Client: What surface does my binder cover on its target, a PemK/MazF family toxin from Photobacterium phosphoreum?

Target: MVSKFDVVLVNLDPSVGKECQKTRPCVVVSPTDLNNKLGTVQIAPLMSAKRGWVFRPVVQNKVESEVAIDQIRAINKTRIIRNLGHLSAEDAEKVQVVLEAFYAR

Starting binder: DEELEELKEDRKEVLEVMSKMKEIAKEFISKLMEIRKELKKSGNGDKKLKKMKREVIDGFFELQKIRDKVEEKLEEIEDMIEELEEELEEHH

Here is the predicted structure of the unmutated complex.
């Protein structure tokens, strides 16, 4: 089960070939009820460097991180390595208002 | 080298500007959160609050346009620093 605003560790690279695998914490942004019904979820990667889009909400995940709402993508649930926790209510609201501002205009 | 030190100071100044822009963006997010709360109280029909929300969002996009130009400048400075550092290593 994967809930909206969970923080999940995701394998973002293909597991085949010569390339190193890259894993990255990501925030689940798709609704919980759809996550339970579908084989995919929508995620936004967490970035520790604060040099991306000015819109990226800043949340606490061990360290202060940016949620890359400009890099949302669909992933197969099999790419989720493990659940790392859940955003605080305040941080979840920051992400929600930016998502609404960016996608609901 | 004096040229390298000047470029590093320029980089620092640009990074400080970017940090200040991020603080402004945090204030915009706080404003959106306040507006969201007030719209829920009014049933999402308050035209004045909806106009305020659009104005904050427009401000986000204007701030981002400025940020993009600042980032281009930062990239130019970082490229020049990298080139000078590589030249110094080859001489070393």
């Amino acid at each position: 089960m994967v809930s909206k605003f969970d923080v999940v560790l995701v394998n973002l690279d293909p597991s085949v070939g010569k390339e190193c695998q890259k894993t990255r914490p990501c925030v689940v942004v798709s609704p919980t009820d759809l996550n339970n019904k579908l084989g995919t979820v929508q995620i936004a990667p967490l970035m520790s460097a604060k040099r991306g889009w000015v819109f990226r909400p800043v949340v606490q995940n061990k360290v202060e991180s940016e949620v890359a709402i400009d890099q949302i993508r669909a992933i197969n649930k099999t790419r989720i390595i493990r659940n790392l926790g859940h955003l605080s209510a305040e941080d979840a609201e920051k992400v929600q208002v930016v998502l609404e501002a960016f996608y609901a205009r | 080298d004096e040229e390298l030190e000047e470029l590093k100071e320029d980089r620092k100044e640009v990074l400080e500007v970017m940090s200040k822009m991020k603080e402004i963006a945090k204030e915009f997010i706080s404003k959106l959160m306040e507006i969201r709360k007030e719209l829920k109280k009014s049933g999402n029909g308050d035209k004045k609050l909806k106009k305020m929300k659009r104005e904050v969002i427009d401000g986000f996009f204007e701030l981002q346009k400025i940020r993009d130009k600042v980032e281009e400048k930062l990239e130019e400075i970082e490229d020049m620093i990298e080139e000078l550092e590589e030249e110094l290593e080859e001489h070393h």

Consultant: Its two helices cover the target's loop around K50 to F55, nearby strand residues, and the helix from E90 to F102. All structures and binding effects here are model predictions, not experimental findings. We compare each mutant with the parent, the best design so far.

Client: Does F61M+E71D hold the target more tightly?

Consultant: Seemingly not; its predicted grip stays similar. In helix 2, F61 only grazes target R105, while flexible M61 settles against target F102. Position 71 hardly reaches target R51 with either acid. The parent stays.

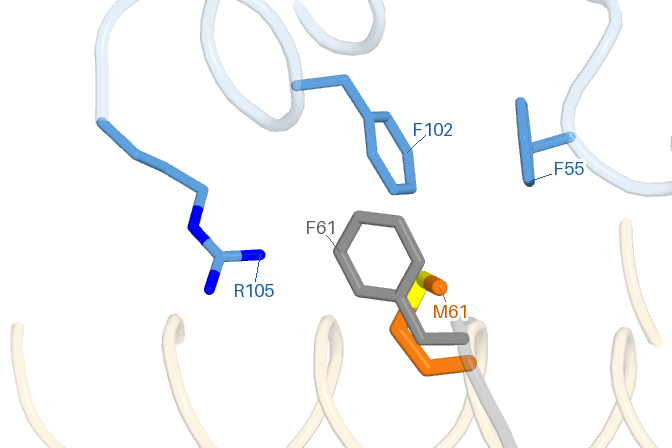
F61M near target F55, F102 and R105, with the old side chain gray, the new one orange and target residues blue. In every panel, a dashed line is a polar contact in that particular model; the text counts only contacts that most of the models share.

Client: If the parent acquires D58A+F61W, which way does binding move?

Consultant: Probably nowhere; the prediction stays flat. Position 58, in helix 2, has no lasting contact either way. The larger W61 meets target F102 and R105 and hydrogen-bonds to the target's A101 backbone, but losses elsewhere may offset that. We keep the parent.

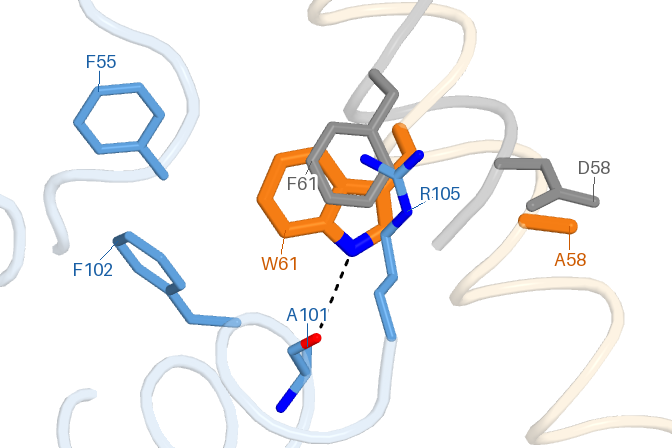
F61W+D58A with target F55, A101, F102 and R105.

Client: Would I regret ordering K37R+R67W?

Consultant: No, predicted binding improves, making this the new parent. In helix 1, K37 scarcely reaches target E93, whereas R37 forms a salt bridge with it. In helix 2, W67 keeps arginine's hydrogen bond to the target's G52 backbone, drops the one to K50, and rests on target V54. Either the charge pairing or the hydrophobic cover could be responsible.

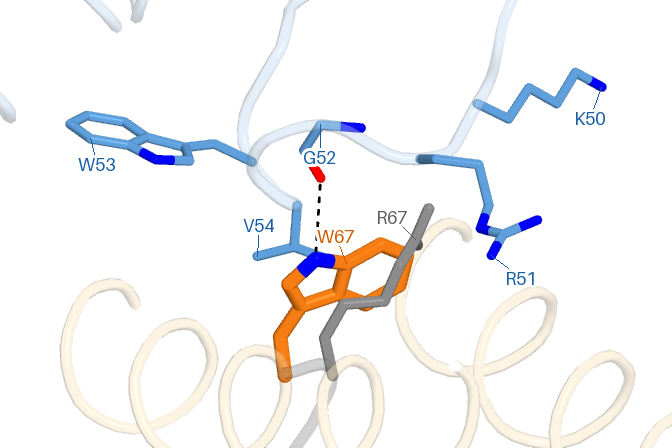
R67W beside target K50 through V54.

Client: I need something at least as good as the parent. Does R37A+D58A clear that bar?

Consultant: No, it is predicted to fall short. The alanines remove two salt bridges: R37 with target E93, and one that D58 makes with target R105 in this parent. Binder R36 takes over E93, apparently without making up the loss.

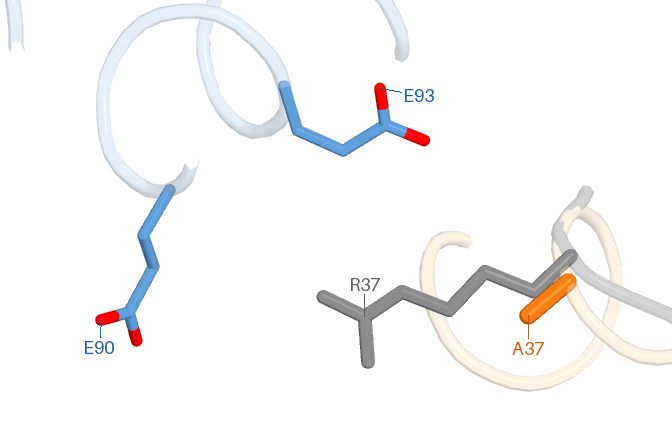
R37A with target E90 and E93.

Client: Does K22P+I29K improve complementarity?

Consultant: No, predicted binding worsens sharply, with no reliable placement on the target. Both sit in helix 1. K22 pairs with target E66 and bonds to the loop backbone, while I29 lies against target K94 and V98. Proline probably disturbs the helix, and lysine brings charge into a greasy contact.

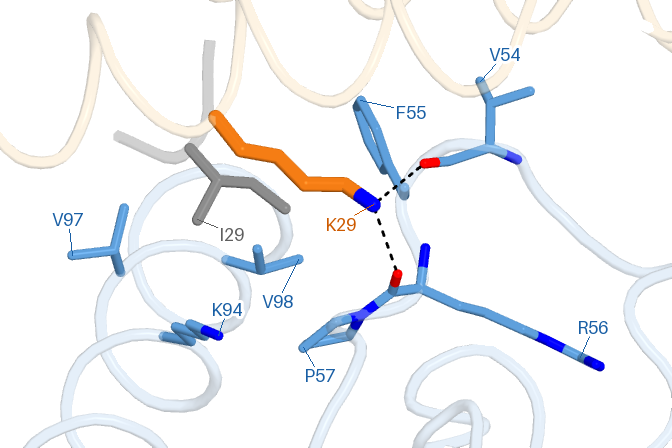
I29K among target V54 through P57, K94, V97 and V98.

Client: Suppose I swap in F60M+L63F. Is that an upgrade?

Consultant: Yes, a predicted upgrade, and we carry both forward. In helix 2, F60 contacts target F55, while M60 reaches V54 and A101 as well. F63 stays on target V54 with a broader surface than leucine. Together, a pliable chain and a ring may fit this hydrophobic patch better.

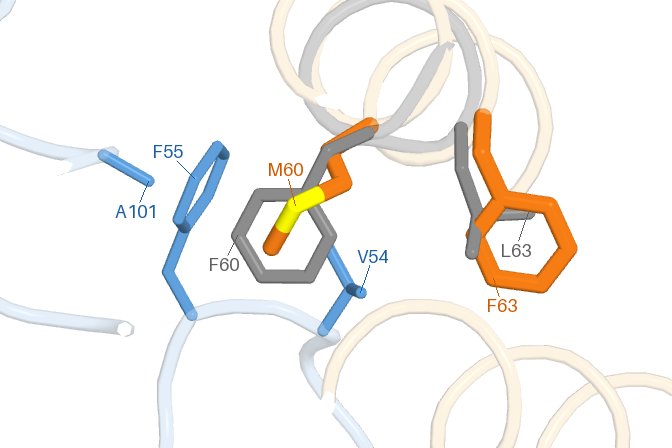
F60M+L63F against target V54, F55 and A101.

Client: Does I29W+W67Q grip more tightly?

Consultant: Seemingly not; its modelled grip loosens greatly. W29 keeps isoleucine's partners and adds target V97 and a backbone bond to V54. Q67 trades the ring lying on target G52 for backbone hydrogen bonds. Those gains don't explain the drop, though lost salt bridges at binder R37 and K53 may contribute.

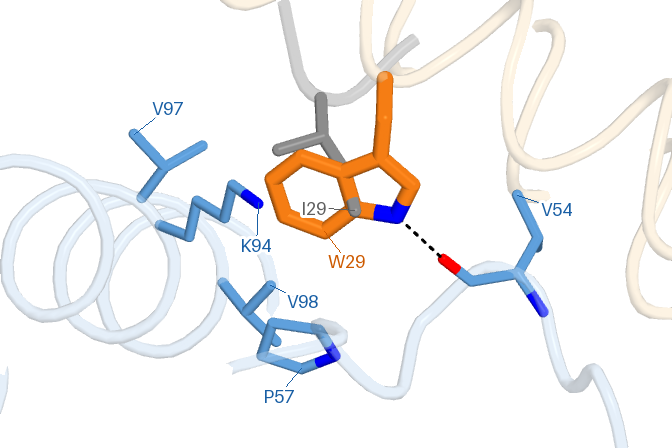
I29W with target V54, P57, K94, V97 and V98.

Client: Where would R36D+Q64D take binding?

Consultant: Upward, most likely, so this becomes the parent. In helix 2, Q64 spans target W53 to F55, while the shorter D64 concentrates on W53 and hydrogen-bonds to it. Binder K22 also gains bonds to the loop backbone. In helix 1, D36 replaces a salt bridge to target E100 with like charges in proximity, so the contacts offer no reason for that mutation to help.

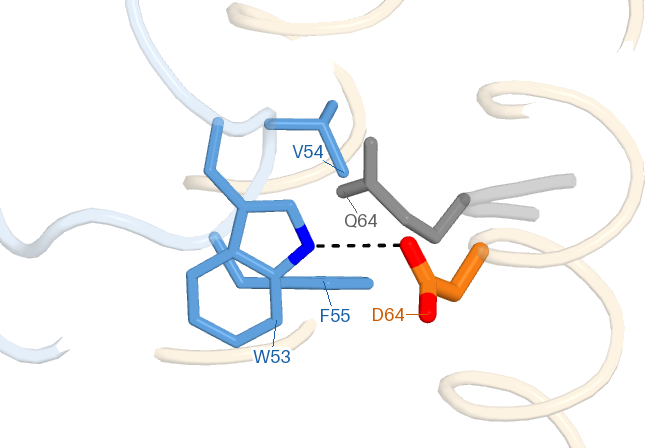
Q64D beside target W53, V54 and F55.

Client: Is A25V+M33A an order I'd regret?

Consultant: Probably; predicted binding gets much worse, and no dependable complex emerges. In helix 1, A25 nestles against target V54 and F55, and M33 stretches over target E93, K94 and V97. Valine may crowd the first site while alanine leaves the second underfilled.

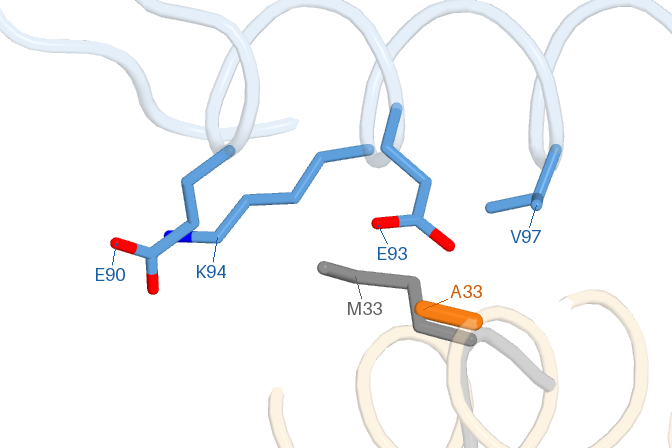
M33A with target E90, E93, K94 and V97.

Client: Does K22R+F61Y at least match the parent?

Consultant: No, the prediction falls far short. K22 bonds to the target's G52 and W53 backbone and pairs with target E66, but R22 merely touches G52. Y61 keeps target R105 and adds a backbone bond to F102. Losing lysine's network seems the likelier cause, even though the charge is preserved.

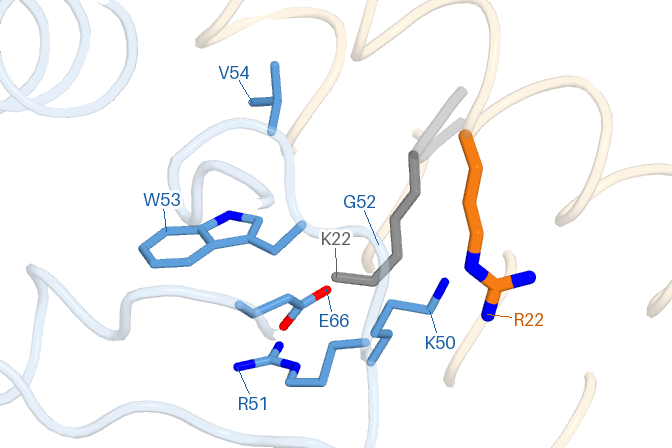
K22R with target K50 through V54 and E66.

Client: Does A25K+D64N make a better fit?

Consultant: No, computed binding is far worse. Unlike alanine, K25 reaches target E66 and the loop backbone, while binder K22 loses its bonds there. N64 spreads over target W53 to F55 but loses aspartate's hydrogen bond to W53. The new lysine may be displacing a better arrangement.

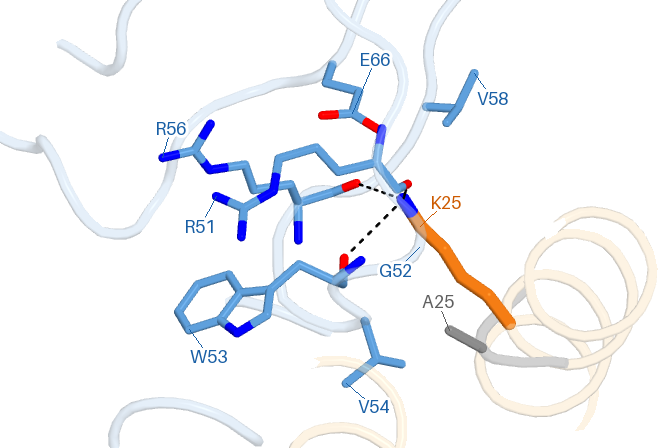
A25K among target R51 through V54, R56, V58 and E66.

Client: Would A25E+D64E be an upgrade?

Consultant: No, a steep predicted downgrade, without a trustworthy binding position. E25 would press a charge against target V54 and F55, where alanine fits, and E64 may be too long to keep aspartate's bond to target W53.

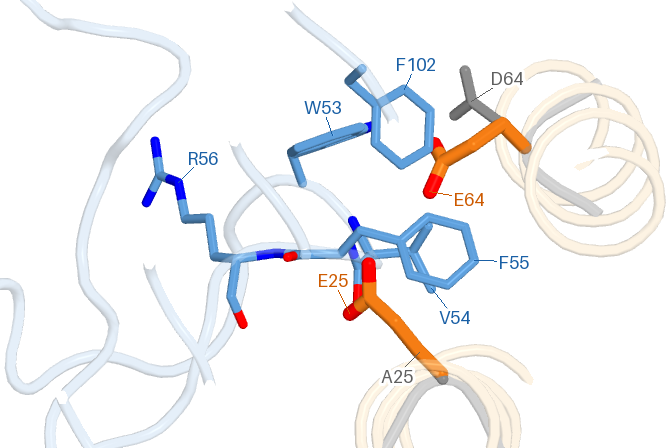
D64E+A25E laid onto the parent's pose, with target W53 through R56 and F102.

Client: Does M21Y+F63N hold on more firmly?

Consultant: Seemingly not; the predicted hold is far weaker. In helix 1, M21 brushes target V54, and Y21 finds no steady partner. Small, polar N63 gives up nearly all of phenylalanine's contact with target V54 and F55. That may be why the binder shifts and its K22 loses backbone bonds.

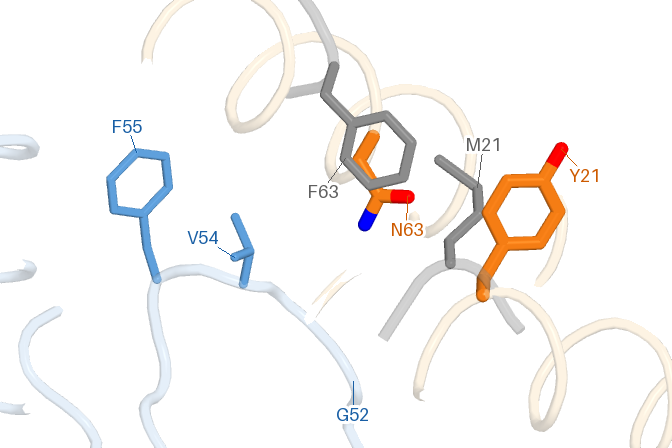
F63N+M21Y near target G52, V54 and F55.

Client: If the parent takes on M33H+F61Y, which way does binding go?

Consultant: Far downward, most likely, with no convincing docked arrangement. Histidine is stiffer and more polar than methionine and may fit poorly along target E93, K94 and V97. Tyrosine adds a hydroxyl to the ring that meets target F102 and R105. Their effects can't be separated.

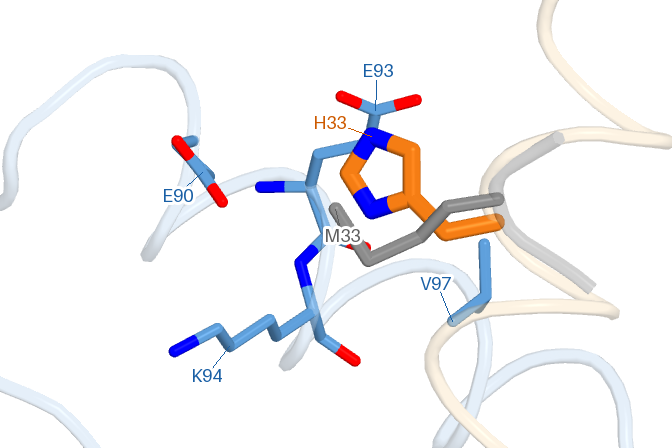
M33H laid onto the parent's pose, with target E90, E93, K94 and V97.

Client: Would I be sorry to order K26L+I29W?

Consultant: Probably; predicted binding drops heavily, and the placement is uncertain. L26 removes a charge from helix 1 where lysine lies on target V58. I29 fits among target F55, K94 and V98, and this second poor result with tryptophan suggests limited room there.

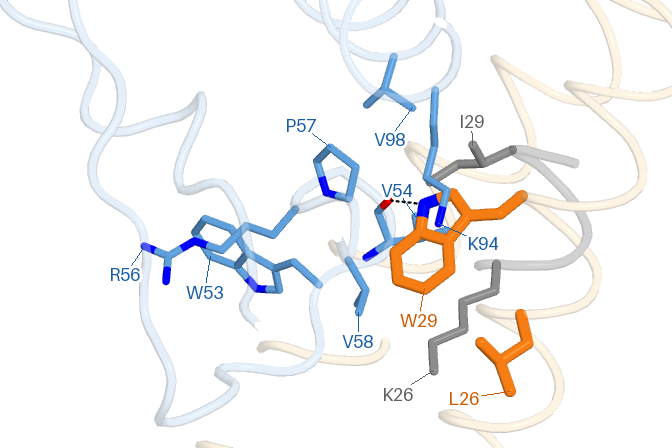
I29W+K26L with target W53, V54, R56 through V58, K94 and V98.

Client: Does A25D+F63L meet the parent's standard?

Consultant: No, it is expected to miss by a wide margin, and no clear binding mode appears. Both positions cover target V54 and F55. Leucine was workable at 63 in earlier parents, so I suspect the charge at 25 more.

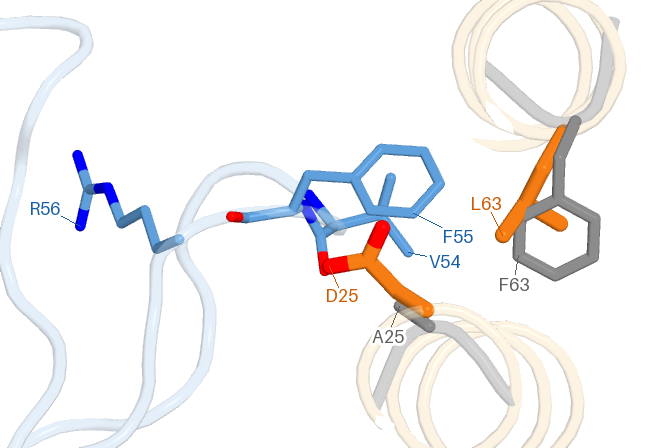
A25D+F63L laid onto the parent's pose, with target V54, F55 and R56.

Client: Does A25E+F61S complement the target better?

Consultant: No, modelled binding worsens greatly, with no settled pose. Glutamate again faces the target's hydrophobic V54 and F55, while serine is probably too small to replace the ring against target F102 and R105.

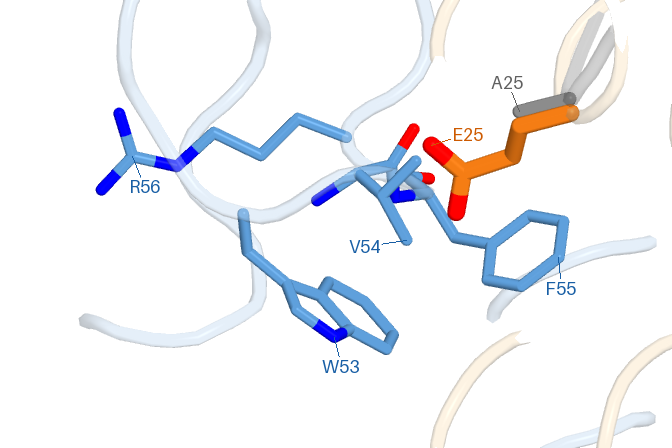
A25E laid onto the parent's pose, with target W53 through R56.

Client: And is swapping in A25E+R37E a step up?

Consultant: No, a large predicted step down, again without a credible complex. Besides crowding position 25, it would put an acid opposite target E93, probably turning arginine's attraction into repulsion.

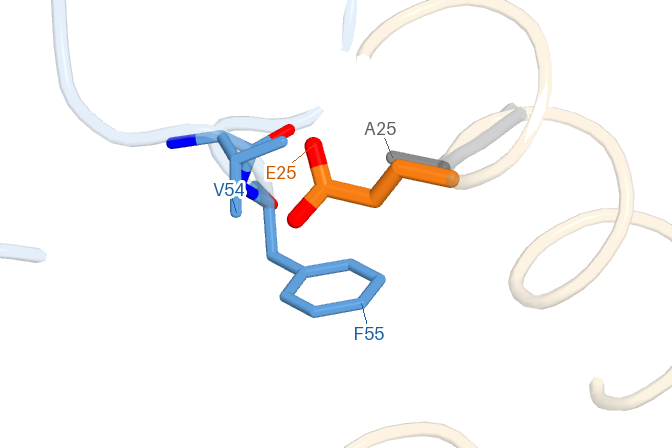
A25E laid onto the parent's pose, with target V54 and F55.

Client: Does M21V+L32M bind more tightly?

Consultant: Seemingly not; predicted binding is much weaker and the pose unresolved. M21 only skims target V54, and L32, also in helix 1, rests on target V97. Both replacements remain hydrophobic, so the contacts don't explain so large a loss.

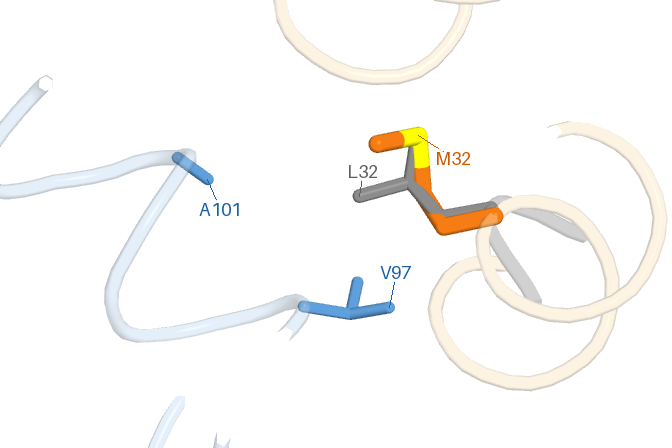
L32M beside target V97 and A101.

Client: Which design comes out best?

Consultant: The one carrying R36D+K37R+F60M+L63F+Q64D+W67W's predecessor change, R67W. It is predicted to bind far better than the start, with a confidently modelled interface.

Final binder: DEELEELKEDRKEVLEVMSKMKEIAKEFISKLMEIDRELKKSGNGDKKLKKMKREVIDGMFEFDKIWDKVEEKLEEIEDMIEELEEELEEHH

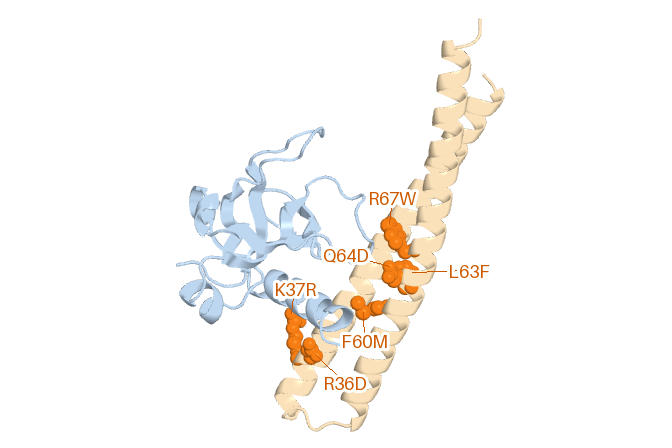
The final complex, with the target pale blue, the binder pale orange and side chains that differ from the start as orange spheres.

Client: So what does this target want?

Consultant: The predictions favor hydrophobic cover over the target's W53, V54 and F55, from binder M60, F63 and W67, with a small alanine at 25. Along the target's helix, they favor medium-sized nonpolar side chains at binder 29, 32 and 33. The preferred polar partners are binder K22 for the loop backbone and target E66, R37 for target E93, and D64 for target W53. Binder position 61 accepts phenylalanine, methionine or tryptophan, at least in the starting background.

Because mutations come in pairs, individual credit is an inference. Still, the predictions argue against anything larger or charged at binder 25, bulk or charge at 29, replacing K22 or M33, a small polar residue at 63, and losing the positive charge at 37.